Interviewer: A loop tyrosine stands out at this site on ABC transporter G family member 3 (ABCG3) from Arabidopsis thaliana, with side chains of a 91-residue minibinder gathered around it.

The target sequence is: IAWKDLTVTMKGKRKYSDKVVKSSNGYAFPGTMTVIMGPAKSGKSTLLRALAGRLPPSAKMYGEVFVNGSKSHMPYGSYGFVERETQLIGSLTVREFLYYSALLQLPGFLFQKRSVVEDAIQAMSLSDYANKLIGGHCYMKGLRSGERRRVSIARELVMRPHILFIDEPLYHLDSVSALLMMVTLKKLASMGCTLVFTIYQSSTEVFGLFDRICLLSNGNTLFFGETLACLQHFSNAGFPCPI

The starting binder is: SPEEALEDLYELARKIIRLTQELFRALLLASQGDPEEALRKIEDLERKIEELEDEIGKYSPLRAKYLREEVEKLREYIEYIRKLIEELLRE

In silico complex, binder last:
């Protein structure tokens, strides 16, 4: 996927448009992890949604998005989008939730092979939790935030997407859980899934796992390139990397 | 007693869990080629939910807040799944 001169405006409170993303350029190669980084209100979630075709009705996109060299939108079912917060069904086990979620996504209840569910469980390191209730509703403890986040991603994997967009995969995770998530995502990318996700900030260990970085501030792309080139770019300018 | 009241609330929560699981078993039944039986099971579920709501109504709104929230979620799931099954039957 690639984008060129991508600008996104949002209707303001007083009937005027604010540029939330300003002439951004970038790309994600197949089987790689491309990270959109930036502080709050940098435009990173808006850029992610623009690339996924998930902008709200109040937003307008200018510029071009290319998938495999074509200007067409991504076909339905070819990509996954993981929201920052996902509703899970606490009364179901992990395996049940993944299976029934897949069953509900296709019209006419088209049968899903159970092997796809098992593959998603294994890909997200959920094998030890597959028969546990998700929980988290009243009077019932359940999965911790790291496991819950991995379930929300596994839900999208059952559709076998070519590209997976994730809004803040590390949201509310401790440092150990965050590292496990990134190692898991790196392995998933190496198996052929293209990952594009947003991150507010990362530890040094997590940062080293990214293939490419799109650094945003106030809607402007401050840097786009490989992780090593990002470190070199800011070192050459006499500043530490702002990440 | 306070201990008996808390145990009653836990039992109501377990009933919500069981009813939610019954709903998704009805979805599975519809997907396996028996949507008419699935709808009959959903009608029985709706009756059980009415009984459960009456039991929850015996508690103050504050004490039963989360139970009512979970029942509302279950009713939304039922309506969504029922419509999907009914659409299947029209074909």
């Amino acid at each position: 996927i690639a984008w060129k001169d991508l600008t996104v405006t949002m209707k303001g409170k007083r009937k005027y448009s604010d540029k939330v993303v300003k002439s951004s350029n970038g790309y994600a190669f197949p089987g790689t992890m491309t990270v959109i980084m930036g502080p709050a209100k940098s435009g990173k979630s808006t850029l992610l949604r623009a690339l996924a075709g998930r902008l709200p009705p109040s937003a307008k996109m200018y510029g071009e998005v290319f998938v495999n060299g074509s200007k067409s939108h991504m076909p339905y079912g070819s990509y996954g989008f993981v929201e920052r917060e996902t509703q899970l069904i606490g009364s179901l086990t992990v395996r049940e939730f993944l299976y029934y979620s897949a069953l509900l996504q296709l019209p006419g209840f088209l049968f899903q092979k159970r092997s796809v569910v098992e593959d998603a469980i294994q890909a997200m390191s959920l094998s030890d939790y597959a028969n546990k209730l998700i929980g988290g509703h009243c009077y019932m403890k359940g999965l911790r935030s790291g496991e819950r986040r991995r379930v929300s991603i596994a839900r999208e994997l059952v559709m076998r997407p070519h590209i997976l967009f994730i809004d803040e995969p590390l949201y509310h995770l401790d440092s150990v859980s965050a590292l496990l998530m990134m190692v898991t995502l790196k392995k998933l990318a190496s198996m052929g899934c293209t990952l594009v996700f947003t991150i507010y900030q990362s530890s040094t260990e997590v940062f080293g796992l990214f293939d490419r970085i799109c650094l945003l501030s106030n809607g402007n792309t401050l840097f786009f390139g490989e992780t090593l080139a990002c470190l070199q770019h800011f070192s050459n300018a006499g500043f530490p990397c702002p990440i | 007693s306070p201990e008996e009241a808390l145990e009653d609330l836990y039992e109501l929560a377990r009933k919500i869990i069981r009813l939610t699981q019954e709903l998704f078993r009805a979805l599975l039944l519809a997907s396996q080629g028996d949507p008419e039986e699935a709808l009959r099971k959903i009608e029985d579920l709706e009756r059980k939910i009415e009984e459960l709501e009456d039991e929850i109504g015996k508690y103050s709104p504050l004490r039963a807040k989360y139970l009512r929230e979970e029942v509302e979620k279950l009713r939304e799931y039922i309506e969504y799944i029922r419509k999907l099954i009914e659409e299947l039957l029209r074909e």

How do they meet?

Designer: All structures and binding effects here are computed, not measured. That tyrosine is the target's Y139, surrounded by L9, Y10 and A13 from binder helix 1 and L67 from helix 3. Helix 1 continues past the target loop carrying S91 and reaches the target's helical residues Y100, L103 and L104. Each design is compared with the best so far, the reference, which is initially the starting binder.

Interviewer: What does Y to I at position 10 of the binder do?

Designer: Predicted binding is about the same, so the reference stays. Isoleucine gives up the contact with target Y139, while binder I16 and I17 move against that ring and other contacts fade. The gains and losses may cancel.

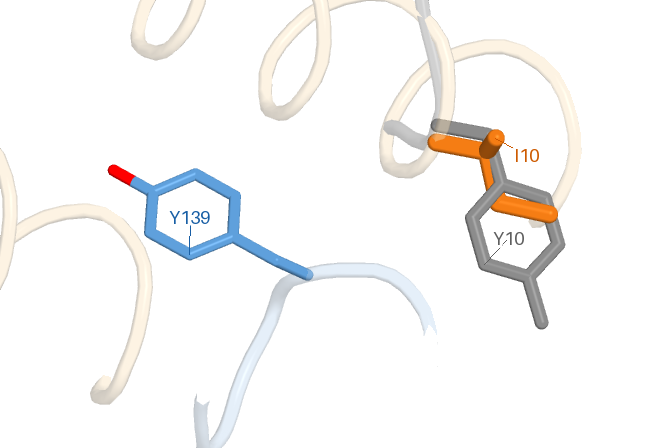
Y to I at position 10 beside target Y139, with the old side chain gray, the new one orange and target residues blue. Here and below, any dashes link polar atoms that lie close in one sampled model; the text goes by what most predictions agree on, which may be fewer bonds.

Interviewer: And T to S at position 20?

Designer: Predicted binding is far weaker, and T20 stays. This helix 1 threonine rests against target S91, whereas the serine design cannot be placed reliably. Serine keeps the hydroxyl but lacks the methyl group, which may be needed for a snug fit against the loop.

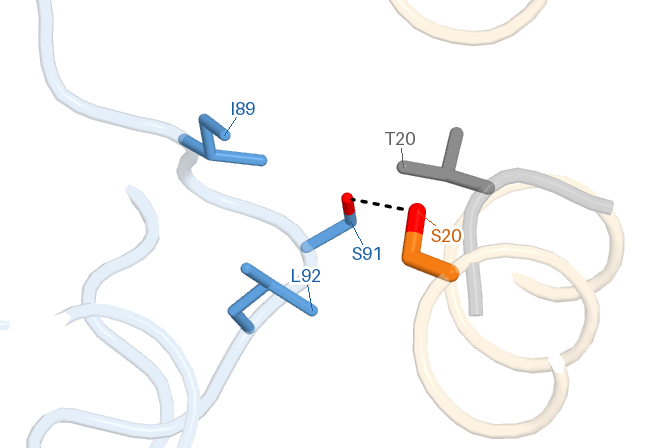
T to S at position 20, with target I89, S91 and L92.

Interviewer: What about Y to Q at position 10?

Designer: Predicted affinity is higher, and this becomes the reference. Glutamine only grazes target Y139, where tyrosine lies against it. Removing the ring is unlikely to be the whole reason, since isoleucine does that too. Glutamine's polarity and suitability for helices may contribute, but the contacts do not explain the gain.

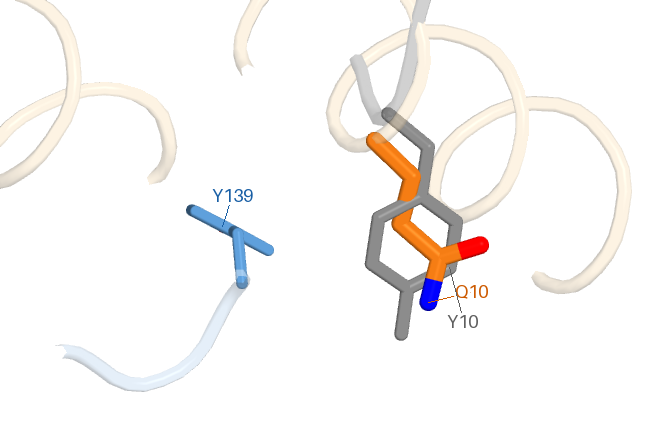
Y to Q at position 10, with target Y139.

Interviewer: How does F to W at position 24 fare?

Designer: It is predicted to weaken binding, so F24 remains. From helix 1, phenylalanine nestles among target I89, L92 and Y100. Tryptophan also reaches L104, but binder Q21 loses its hydrogen bond to the backbone of target S91. The larger ring may nudge the helix out of position.

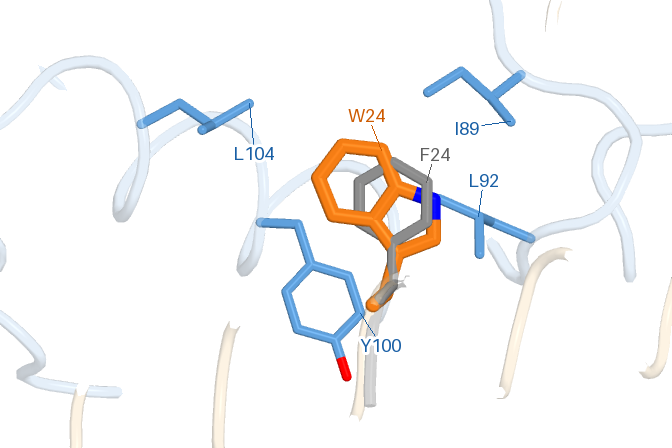
F to W at position 24, with target I89, L92, Y100 and L104.

Interviewer: What happens with S to I at position 31?

Designer: Predicted affinity is much lower, and the replacement is dropped. Near the end of helix 1, serine touches target L103 and F109, and isoleucine adds F111. Elsewhere, despite some new contacts, binder A13 and L67 leave target Y139, and binder L27 leaves target L104. A rigid, branched side chain here may shift the whole interface.

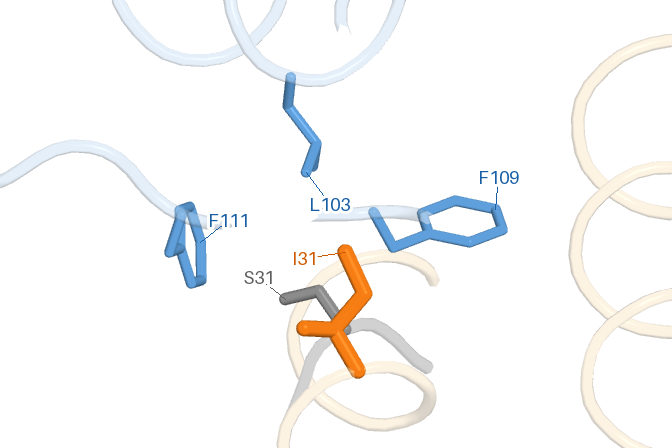
S to I at position 31, with target L103, F109 and F111.

Interviewer: On helix 3, what does Y to F at position 77 do?

Designer: It is expected to hurt binding badly, so the reference holds. Tyrosine leans on target I89, and with phenylalanine no dependable bound arrangement emerges. Only the hydroxyl is removed, suggesting that its reach or polarity matters.

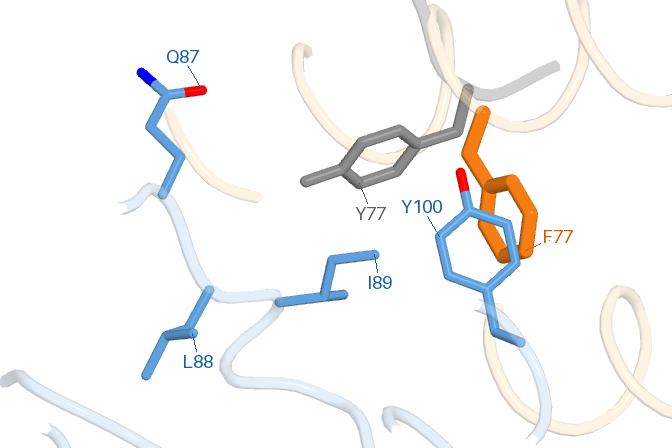
Y to F at position 77, with target Q87, L88, I89 and Y100.

Interviewer: And Y to W at position 77?

Designer: Predicted binding is slightly stronger, and W77 joins Q10 in the reference. Tryptophan keeps target I89 and extends to L104, which binder Y80 largely gives up. Like tyrosine, it is larger than phenylalanine and carries a hydrogen bond donor, so either property could account for the pattern.

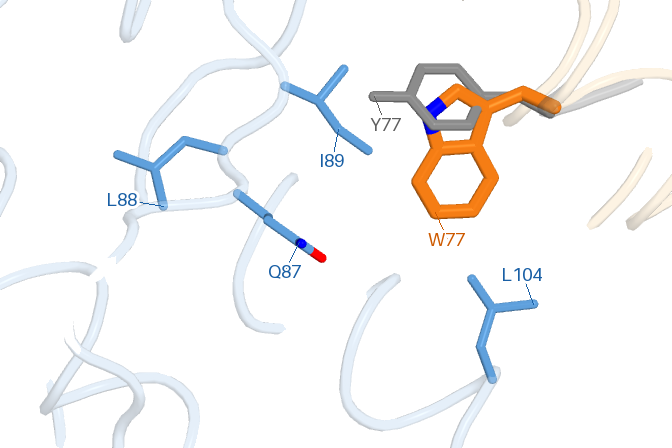
Y to W at position 77, with target Q87, L88, I89 and L104.

Interviewer: What about L to I at position 27 together with A to M at position 30?

Designer: The pair is predicted to weaken binding greatly and is not kept. On helix 1, L27 fits against target L103, L104 and F109, while A30 just brushes F109. The new design has no reliable placement. Altered branching or methionine's bulk could crowd this hydrophobic patch, but their effects cannot be separated.

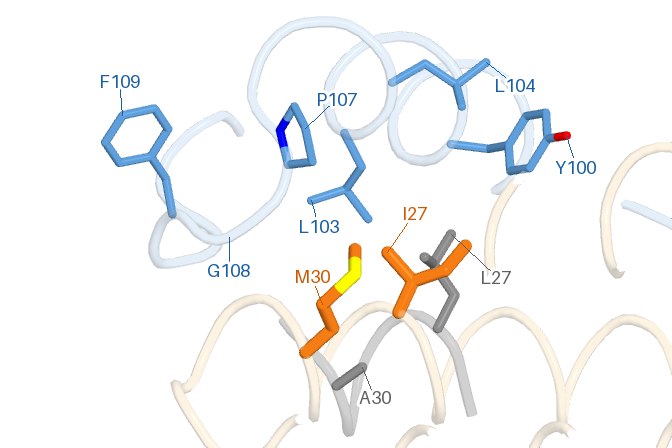
L to I at position 27 and A to M at position 30, with target Y100, L103, L104 and F109.

Interviewer: How about L to F at position 9 with Q to F at position 21?

Designer: Predicted affinity is far lower, leaving the reference unchanged. In the reference, these helix 1 residues meet different target loops: L9 touches Y139, and Q21 hydrogen bonds to the S91 backbone. Phenylalanine cannot make that bond, but the new complex is too uncertain to interpret, and either replacement could be responsible.

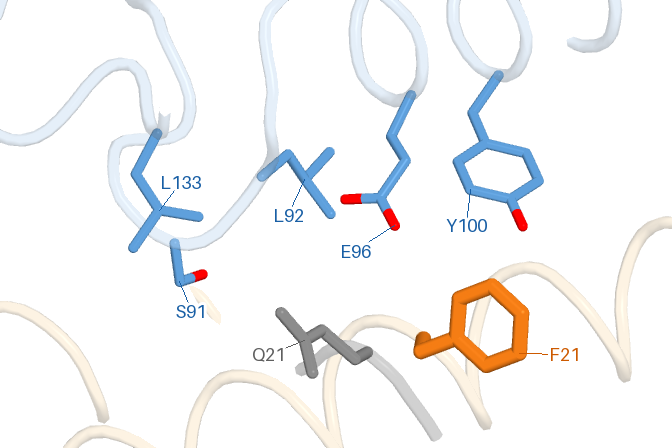
Q to F at position 21, with target S91, L92, E96, Y100 and L133.

Interviewer: What follows from I to V at position 81?

Designer: Predicted binding is weaker, so I81 stays. This helix 3 isoleucine skims target L104. The shorter valine makes no lasting contact, and binder Y80 meets L104 instead. The extra carbon may support the interface edge or the binder's own core.

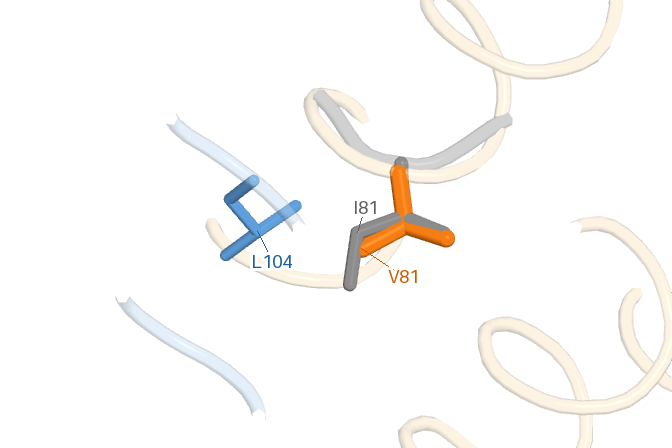
I to V at position 81, with target L104.

Interviewer: And Q to R at position 21 with S to K at position 31?

Designer: Together they are predicted to strengthen binding, and both enter the reference. Arginine trades glutamine's bond to target S91 for a salt bridge with target E96. Lysine lies along target L103 and hydrogen bonds to its backbone, while target F109 loses contact with binder positions 27, 31 and 88. Long, flexible side chains with charged tips plausibly suit these polar partners, though neither earns the credit alone.

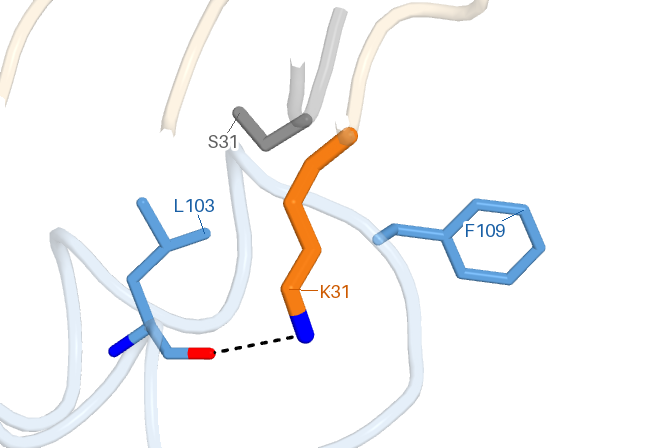
S to K at position 31, with target L103 and F109.

Interviewer: What comes of I to S at position 17 with Y to L at position 80?

Designer: Predicted binding is much weaker, and neither is carried forward. On helix 1, I17 spans target S91, L133 and M140. Serine hydrogen bonds to the S91 backbone but abandons the hydrophobic partners. On helix 3, leucine loses tyrosine's faint touch on target L104. Lost hydrophobic burial at position 17 is a plausible cause, although position 80 may share the blame.

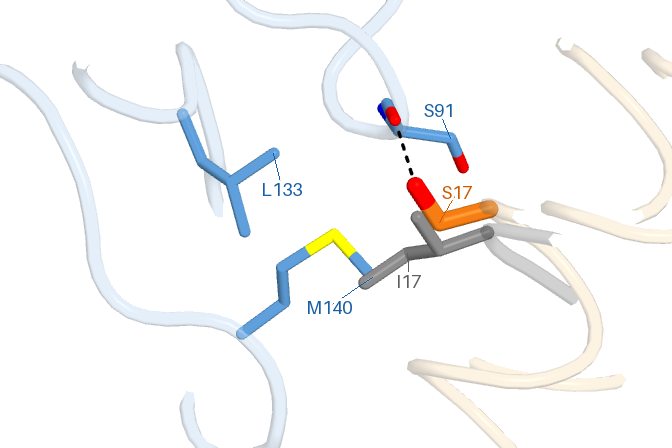
I to S at position 17, with target S91, L133 and M140.

Interviewer: How does E to H at position 70 compare?

Designer: It is expected to hurt binding severely, so E70 remains. In the reference, this helix 3 glutamate hydrogen bonds to target H137 and touches M140. Histidine keeps M140 but bonds to target S91 instead, and binder L27 and L28 come away from target L103. The link to H137 may help keep the binder aligned.

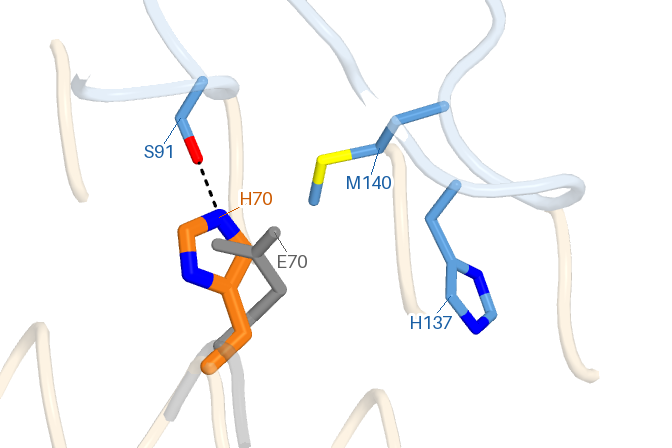
E to H at position 70, with target S91, H137 and M140.

Interviewer: What does L to W at position 6 do?

Designer: Predicted affinity is slightly higher, making this the reference. Early in helix 1, leucine touches target Y139. Tryptophan covers both C138 and Y139, and binder Q10 settles against Y139 too. The broad ring probably covers this loop more fully.

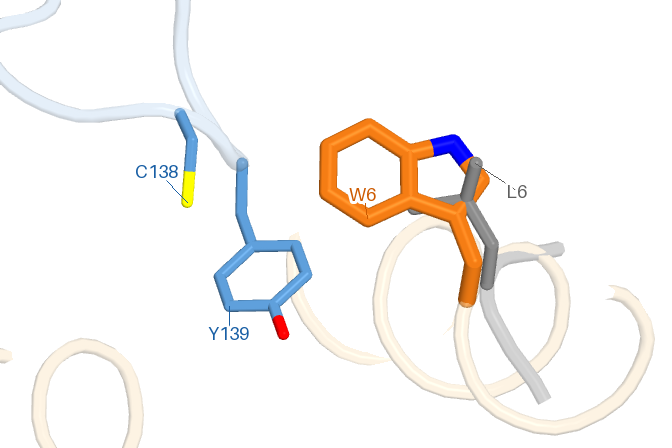
L to W at position 6, with target C138 and Y139.

Interviewer: Which design is best overall?

Designer: The one carrying W6, Q10, R21, K31 and W77. Its predicted binding is far stronger than the starting binder's, with moderate confidence in the modelled interface.

Its sequence is: SPEEAWEDLQELARKIIRLTRELFRALLLAKQGDPEEALRKIEDLERKIEELEDEIGKYSPLRAKYLREEVEKLREWIEYIRKLIEELLRE

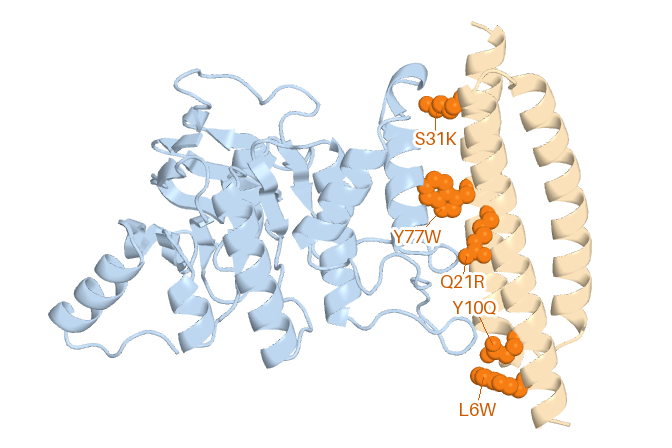
The whole final complex, with the target pale blue, the binder pale orange and side chains that differ from the start as orange spheres.

Interviewer: So what does this target want from a binder?

Designer: The predictions favor hydrophobic cover around target Y139 and M140, supplied by binder W6, L9, A13, I16, I17 and L67, with glutamine alongside at position 10. Further along, they favor T20 against target S91, F24 among target I89, L92 and Y100, and L27 on target L103 and L104. Helix 3 does best with W77 bridging target I89 and L104, and with isoleucine at position 81. The favored polar links are binder E70 to target H137 and, assessed only as a pair, R21 to target E96 and K31 to the target L103 backbone.

They disfavor trimming binder positions 20, 77 or 81, enlarging F24 to tryptophan, and placing isoleucine at 31 or histidine at 70. The pairs I27 with M30, F9 with F21, and S17 with L80 also fare poorly. A side chain that touches more of this target does not necessarily raise predicted affinity, so judge each replacement by what happens across the whole interface.